Interviewer: The target is a DUF7683 domain-containing protein from Emticicia: MEEVQRIIAYYNKESEDLVGEYPINLSLDILNTIFVPSPEDDIHLYFVYEIKENQATVLKKYTNIEFDFSNYSYFLECYNVSS

The starting antibody Fv, numbered sequentially along each chain, is: VH: QVQLQESGAELVRPGASVKLSCKASGYTSTSSLINWVKQRPGQGLEWIGNIHPVTGITNYNQKFKDKATLTVDKSSNTAYIQLSSPTSEDSAVYYCTRKTLRGMYWGQGTTLTVSA VL: DIQLTQSPALMSASPGEKVTMTCSASSSVFRLYWYQQKPRSSPKPWIYLAYDLASGVPARFSGSGSGTSYSLTISSMEAEDAATYYCQQNILYLATFGGGTKLELK

Folding the sequences together gives this model.
């Protein structure tokens, strides 16, 4: 598994502009209970995954994020940590 | 919806300070990082840096940290790049871009010519 | 810093030919973008998240790859496809572009 930083990024629904990012430190075991790999071989969840209300319900247990789906779209994103 | 309008072409003498602008127009209740990209004639794209239009926090390509200064005036939704001590190597098109879910969306570019 | 190397720097194709160009990263990237630029014009979003076509991009274009190796493919070259193509990646807020592949009509 690559050394990574995971975030929850949120974007304006109309313009799609990046509004902000929340760094998160959740284990892959927890994330795999929330997200289904797509494509199926993305078992480390490196790709971009949309967070809808059902994922947010679980994520609220681990974060202090106040989701506002009327204004924003939220995504789990992953960045390689370069050394 | 959000559109980037860059300042017009500039011709400057070597060493004269130059400041290029990028005005965001349209719906502006949320903010996107504004990136600056340099392209010399017949050359590729070089990322200079970005600035957050609300906080003013900057990130620079190390190559440009002593050449470029990025600022923002949030009352006018305008980002600026100032180039110190321009030389002929600074002659290029300078683009501003906004980061979106689908990648970068580009302004029309500003041509800077530093005369010999 | 992740460096992106595009190959070839220059290529030609006749109408109808399949075109493939590559973008190699010095270490793994997970999110890769492609832009098309024609002379005297700004770059345009072309492919985002490695695989997805930007609005208005013809279906003959596709993106593929993962990790350190990504490709842009045109299934059948058309004259309007002659342009320079750039790949781009981010690490958090920092961005890197490849050197570009100039595609000419033969």
């Amino acid at each position: 598994m690559e050394e990574v930083q995971r975030i929850i990024a949120y974007y304006n629904k109309e313009s799609e502009d990046l509004v902000g990012e929340y760094p998160i430190n959740l284990s892959l075991d927890i994330l795999n209970t929330i997200f289904v790999p797509s494509p199926e071989d993305d078992i480390h969840l490196y790709f971009v995954y949309e967070i809808k209300e059902n994922q947010a319900t679980v994520l609220k247990k681990y974060t202090n994020i106040e989701f506002d789906f009327s204004n924003y779209s939220y995504f789990l994103e992953c960045y390689n940590v370069s050394s | 919806q959000v559109q980037l309008q860059e300042s017009g072409a500039e011709l400057v003498r070597p060493g004269a300070s130059v400041k290029l602008s990028c005005k965001a127009s349209g719906y502006t209740s949320t903010s996107s990082l504004i990136n600056w990209v340099k392209q010399r004639p017949g050359q590729g794209l070089e990322w200079i840096g970005n600035i957050h239009p609300v906080t003013g926090i900057t990130n620079y390509n190390q190559k440009f940290k002593d050449k470029a200064t990025l600022t923002v005036d949030k009352s006018s939704n305008t980002a600026y790049i100032q180039l110190s001590s321009p030389t002929s190597e600074d002659s290029a098109v300078y683009y501003c871009t906004r980061k979106t879910l689908r990648g970068m969306y580009w302004g029309q570019g500003t041509t800077l010519t530093v005369s010999a | 810093d992740i460096q992106l190397t595009q190959s070839p720097a220059l290529m030609s194709a006749s109408p109808g030919e399949k075109v493939t160009m590559t973008c190699s990263a010095s270490s793994s990237v997970f999110r890769l973008y492609w832009y098309q630029q024609k002379p005297r014009s700004s770059p345009k979003p072309w492919i985002y998240l490695a695989y997805d076509l930007a609005s208005g991009v013809p279906a003959r274009f596709s993106g593929s790859g993962s990790g350190t190796s990504y490709s842009l493919t045109i299934s059948s070259m058309e004259a309007e496809d002659a342009a320079t193509y750039y790949c781009q990646q981010n690490i958090l807020y920092l961005a890197t572009f490849g050197g570009g592949t100039k595609l000419e009509l033969k």

Designer: All structures and binding changes here are computed predictions, not observations.

Interviewer: VL Y93, in CDR-L3, lies against target E21 and hydrogen-bonds to it. Is Y93→R a good or bad idea for binding?

Designer: Neither, really. Predicted binding holds steady. Arginine only grazes E21, so the original contact seems dispensable. The starting design remains the parent sequence.

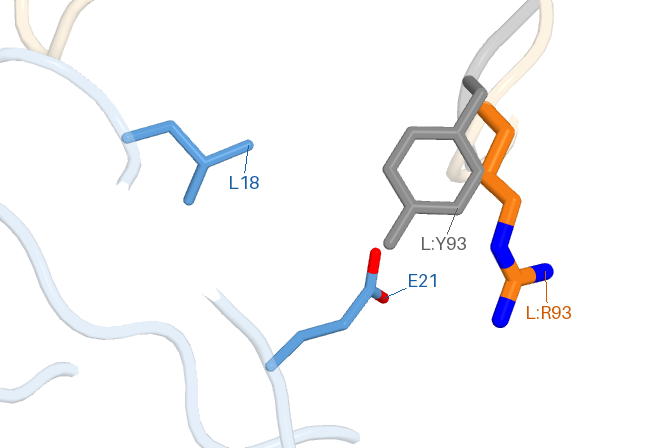
VL Y93→R near target L18 and E21, with the old side chain gray, the new one orange and target residues blue. Here and below, any dashes link polar atoms that lie close in one sampled model; the text follows the consensus of the predictions, so the two can differ.

Interviewer: VH T100, in CDR-H3, rests on the target's E16 and D17. Does T100→H outperform the parent sequence?

Designer: No, they are predicted to perform alike, so threonine stays. Histidine keeps both contacts and hydrogen-bonds to the target's S15 backbone, but VH K99 loses its backbone bond to target L18. Gains and losses may cancel.

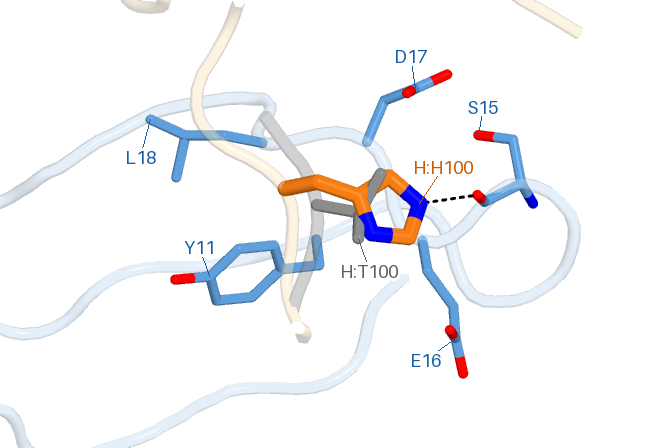
VH T100→H with target Y11 and S15 through L18.

Interviewer: VL I91, in CDR-L3, brushes target Y79, N80 and S82. Explain what I91→D does.

Designer: It enhances predicted binding and enters the parent sequence. Aspartate only skims Y79, so the contacts don't explain the gain.

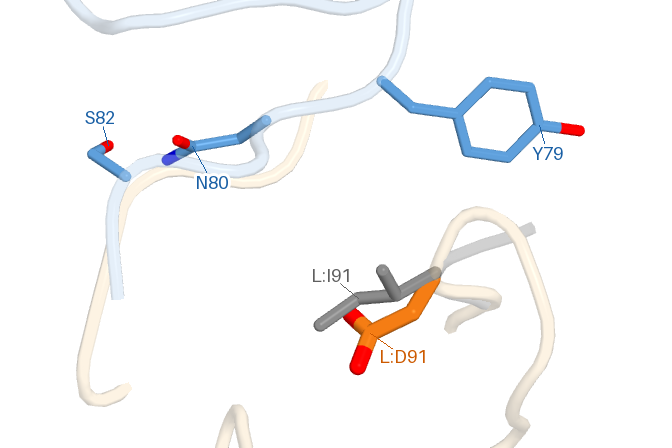
VL I91→D with target Y79, N80 and S82.

Interviewer: VH K99 packs against target L18 and pairs with its backbone. VL F30, in CDR-L1, covers target V4, Y46, C78, Y79 and N80. What consequence does VH K99→D + VL F30→T have?

Designer: Predicted binding becomes far weaker, and both are dropped. The complex has no reliable modelled arrangement. An added acid near an acidic target could hurt, as could losing the broad ring.

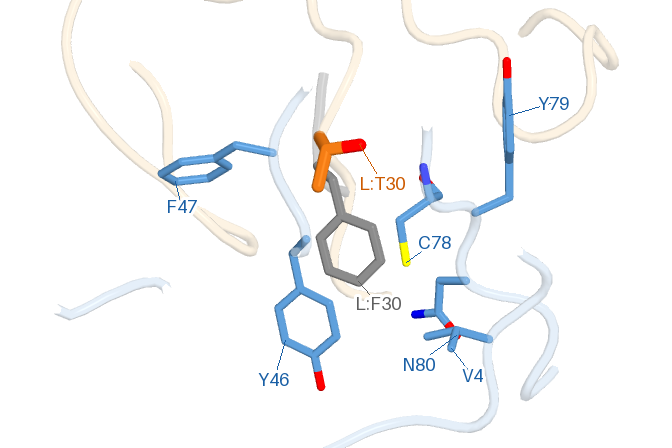
VL F30→T, overlaid on the parent sequence's pose, with target V4, Y46, F47 and C78 through N80.

Interviewer: VH S29 has no lasting contact. VH L101 sits on target Y11 and F75 and bonds to the E16 backbone, while VH R102 forms a salt bridge with E16. Does VH S29→L + L101→R + R102→D strengthen binding?

Designer: No, modelled binding gets much weaker, so none is kept. VH L29 stays clear of the target, and VH R101 retains leucine's contacts while adding a salt bridge to E16. VH D102, however, puts negative charge beside that glutamate. Repulsion is a plausible cause, though it isn't isolated.

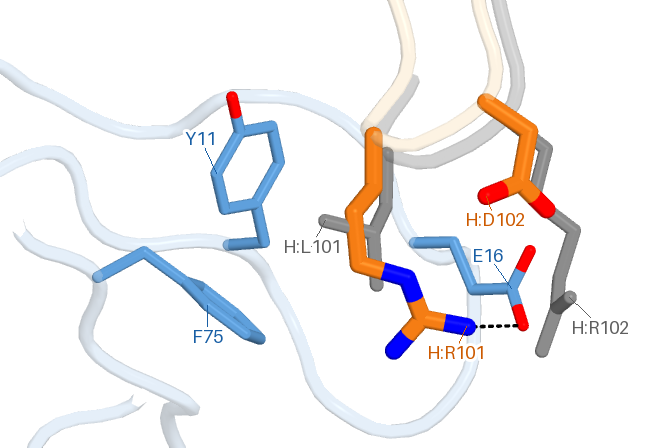
VH L101→R + R102→D with target Y11, E16 and F75.

Interviewer: Take that same salt bridge to target E16, and the ring over the target's V4, Y46 and C78 through N80. Is VH R102→K + VL F30→A a good or bad idea?

Designer: A bad idea; predicted binding drops sharply, and the parent sequence stands. Lysine preserves the salt bridge, whereas alanine hardly reaches target Y46 and F47. The lost aromatic packing is the likelier culprit.

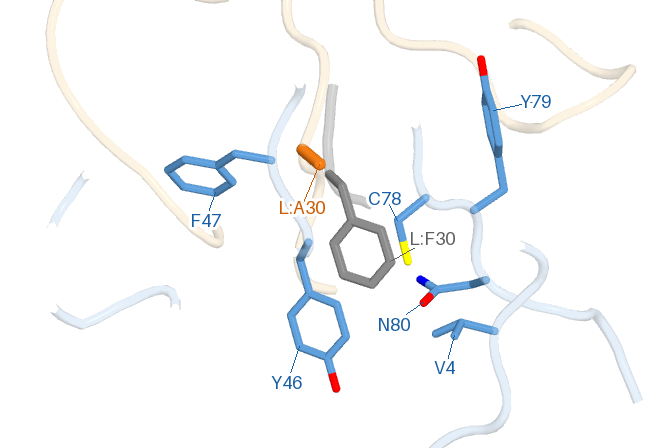
VL F30→A with target V4, Y46, F47 and C78 through N80.

Interviewer: VL R31, in CDR-L1, packs against target V48 and Y79 and hydrogen-bonds to the C78 backbone. VL Y93 now has no stable contact. Does VL R31→K + Y93→R outperform the parent sequence?

Designer: Yes, it is predicted to, and both carry forward. Lysine keeps arginine's contacts, VL R93 makes no lasting ones, and VL L49 settles against target V48. Y93→R was neutral earlier, which hints at the lysine, but the parent sequence differed then, so credit remains uncertain.

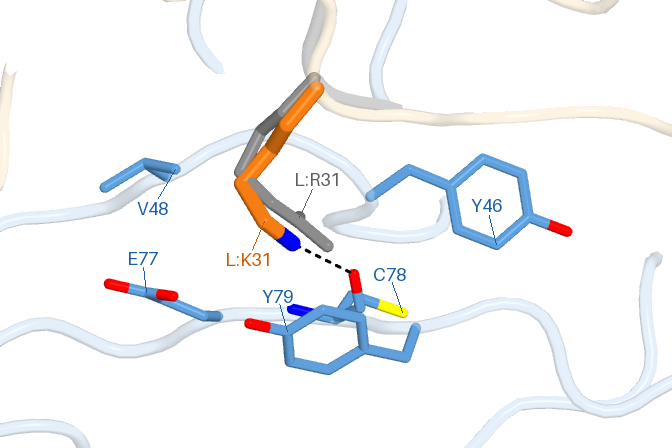
VL R31→K with target Y46, V48 and E77 through Y79.

Interviewer: VH H52, in CDR-H2, hydrogen-bonds to the backbone of target V19. Explain what H52→F does.

Designer: It leaves predicted binding essentially unchanged, so histidine remains. Phenylalanine cannot make that bond but lies along target L18 through E21, perhaps compensating with a broader surface.

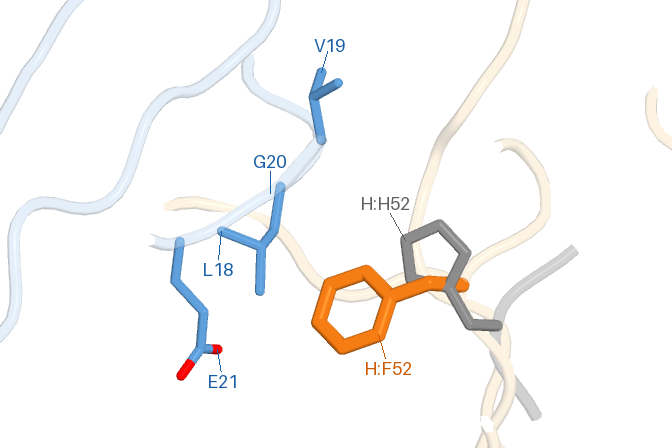
VH H52→F with target L18, V19, G20 and E21.

Interviewer: VL N90, in CDR-L3, just grazes target Y79. What consequence does N90→L have?

Designer: Computed binding becomes weaker, and we keep asparagine. Leucine touches Y79 just as lightly, while VH S31 loses contact with target V19. The local contacts offer no clear explanation.

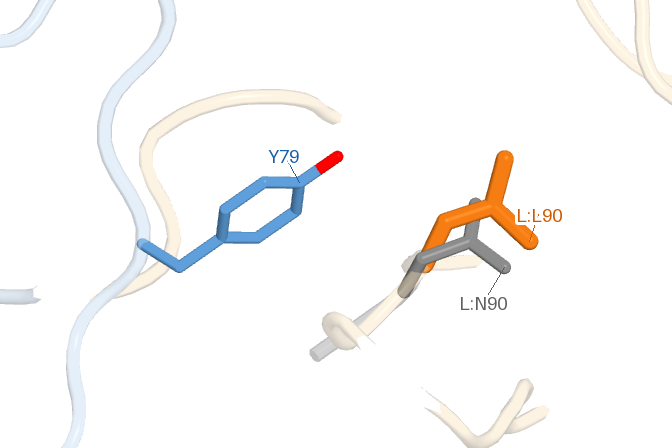
VL N90→L beside target Y79.

Interviewer: VH K99 still holds target L18, and VL F30 now spans target E2, V4, Y46 and C78 through N80. Does VH K99→R + VL F30→L strengthen binding?

Designer: No, it is predicted to get far weaker, and the pair is discarded. Arginine retains L18 and adds a hydrogen bond to target Y79. Leucine loses E2 and V4, and neighboring VL S28 also lets go of E2. That suggests leucine cannot cover what the flat ring does.

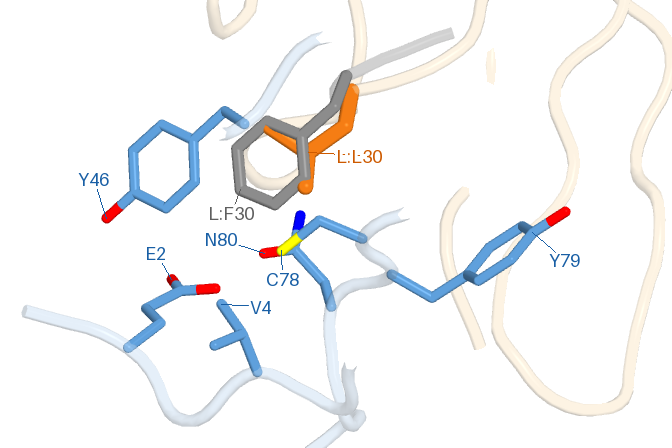
VL F30→L with target E2, V4, Y46 and C78 through N80.

Interviewer: VL Y51, in CDR-L2, lightly touches target F47. Is Y51→N a good or bad idea?

Designer: Neither. Expected binding holds steady, and tyrosine stays. Asparagine makes no lasting contact, so this touch probably contributes little.

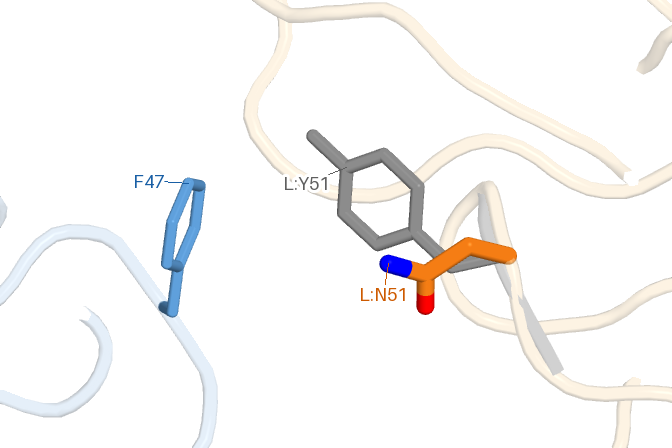
VL Y51→N near target F47.

Interviewer: VH S31, in CDR-H1, rests on target V19. VH V54, in CDR-H2, has no stable contact, and VH K99 pairs with target L18. Does VH S31→E + V54→R + K99→R outperform the parent sequence?

Designer: Yes, the prediction improves, and all three carry forward. VH E31 keeps V19, and VH R54 has no steady partner. VH R99 holds L18 while hydrogen-bonding to target Y79, and VH S32 gains a bond to target D17. Those bonds may help, but no single substitution can be credited.

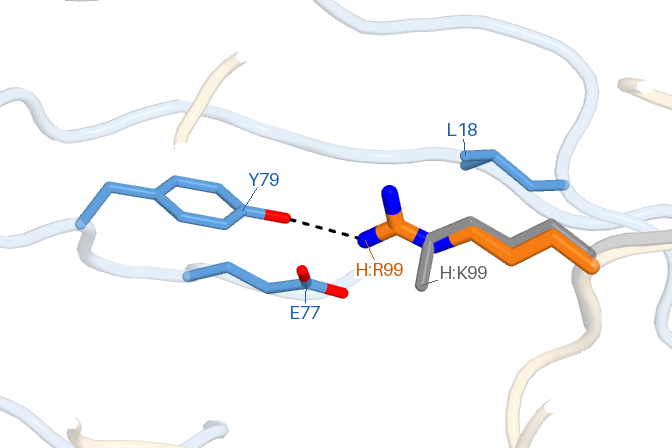
VH K99→R with target L18, E77 and Y79.

Interviewer: VH L101 and R102 still engage the target's Y11, F75 and E16, while VL D52, in CDR-L2, has no lasting contact. Explain what VH L101→R + R102→Y + VL D52→N does.

Designer: It leaves predicted binding about the same and isn't adopted. VH R101 packs on Y11 and F75 but loses the backbone bond, and VL N52 finds no partner. Tyrosine lies against E16 without a salt bridge, while VL K31 gains one to target E77. The bridge to E16 therefore looks replaceable, which suggests aspartate's earlier problem was repulsion.

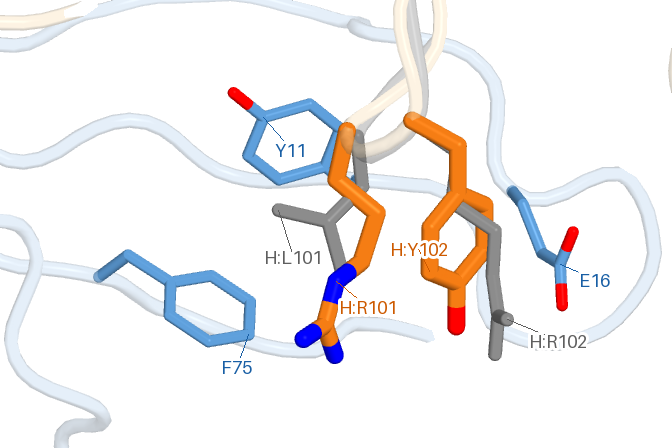
VH L101→R + R102→Y with target Y11, E16 and F75.

Interviewer: What consequence does VH L101→R have alone, given leucine's packing on target Y11 and F75 and its backbone bond to E16?

Designer: Practically none in the prediction, so leucine stays. Arginine keeps those contacts, its long stem presumably standing in for leucine. It adds a salt bridge to E16 without evident benefit.

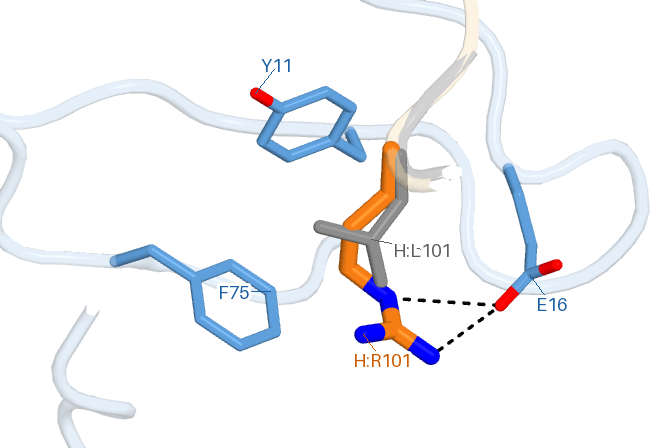
VH L101→R with target Y11, E16 and F75.

Interviewer: VL F30 covers target E2, V4, Y46 and C78 through N80. Does F30→M strengthen binding?

Designer: No, predicted binding gets much weaker, and phenylalanine stays. Like leucine, methionine loses E2 and V4 but keeps the rest. Here the substitution is isolated, and it suggests that hydrophobicity is insufficient without the ring's shape and reach.

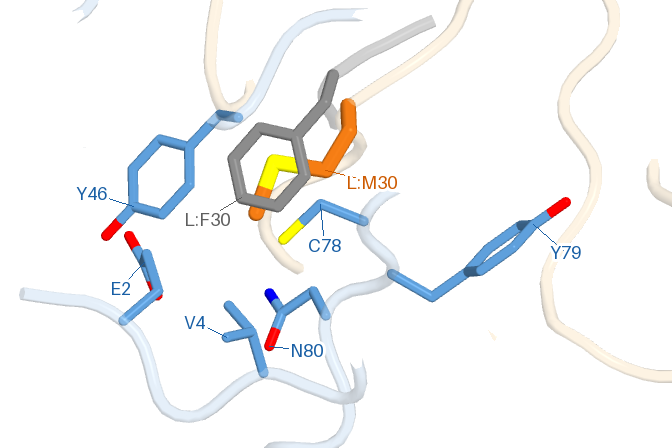
VL F30→M with target E2, V4, Y46 and C78 through N80.

Interviewer: Which design comes out best?

Designer: The one carrying VH S31→E + V54→R + K99→R and VL R31→K + I91→D + Y93→R. It is predicted to bind far better than the start, with a confidently modelled interface: VH: QVQLQESGAELVRPGASVKLSCKASGYTSTESLINWVKQRPGQGLEWIGNIHPRTGITNYNQKFKDKATLTVDKSSNTAYIQLSSPTSEDSAVYYCTRRTLRGMYWGQGTTLTVSA VL: DIQLTQSPALMSASPGEKVTMTCSASSSVFKLYWYQQKPRSSPKPWIYLAYDLASGVPARFSGSGSGTSYSLTISSMEAEDAATYYCQQNDLRLATFGGGTKLELK

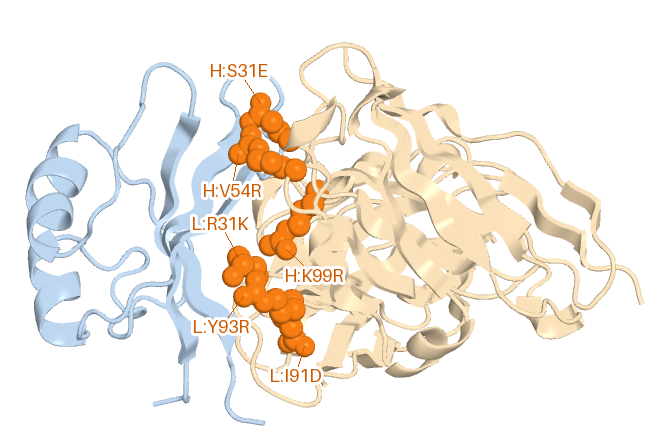
The whole final complex, with the target pale blue, the binder pale orange and side chains that differ from the start as orange spheres.

Interviewer: What does this target want from a binder?

Designer: The predictions favor phenylalanine at VL 30, spanning the target's strand residues V4 and C78 through N80 and loop residues E2 and Y46. Every design replacing it fares far worse. Nearby, they favor lysine at VL 31 against target V48 and Y79, aspartate at VL 91 and asparagine rather than leucine at VL 90, though the last two lack a clear explanation.

CDR-H3 holds the target's acidic S15 through L18 loop. The favored arrangement has VH R98 bridging to D17, VH R99 pairing with the L18 backbone and reaching Y79, and leucine or arginine at VH 101 lying on Y11 and F75. VH 102 tolerates arginine or, in the combination tried, tyrosine. The predictions argue against acids at VH 99 and 102, although neither is tested alone, and extra contacts or salt bridges do not by themselves promise stronger predicted binding.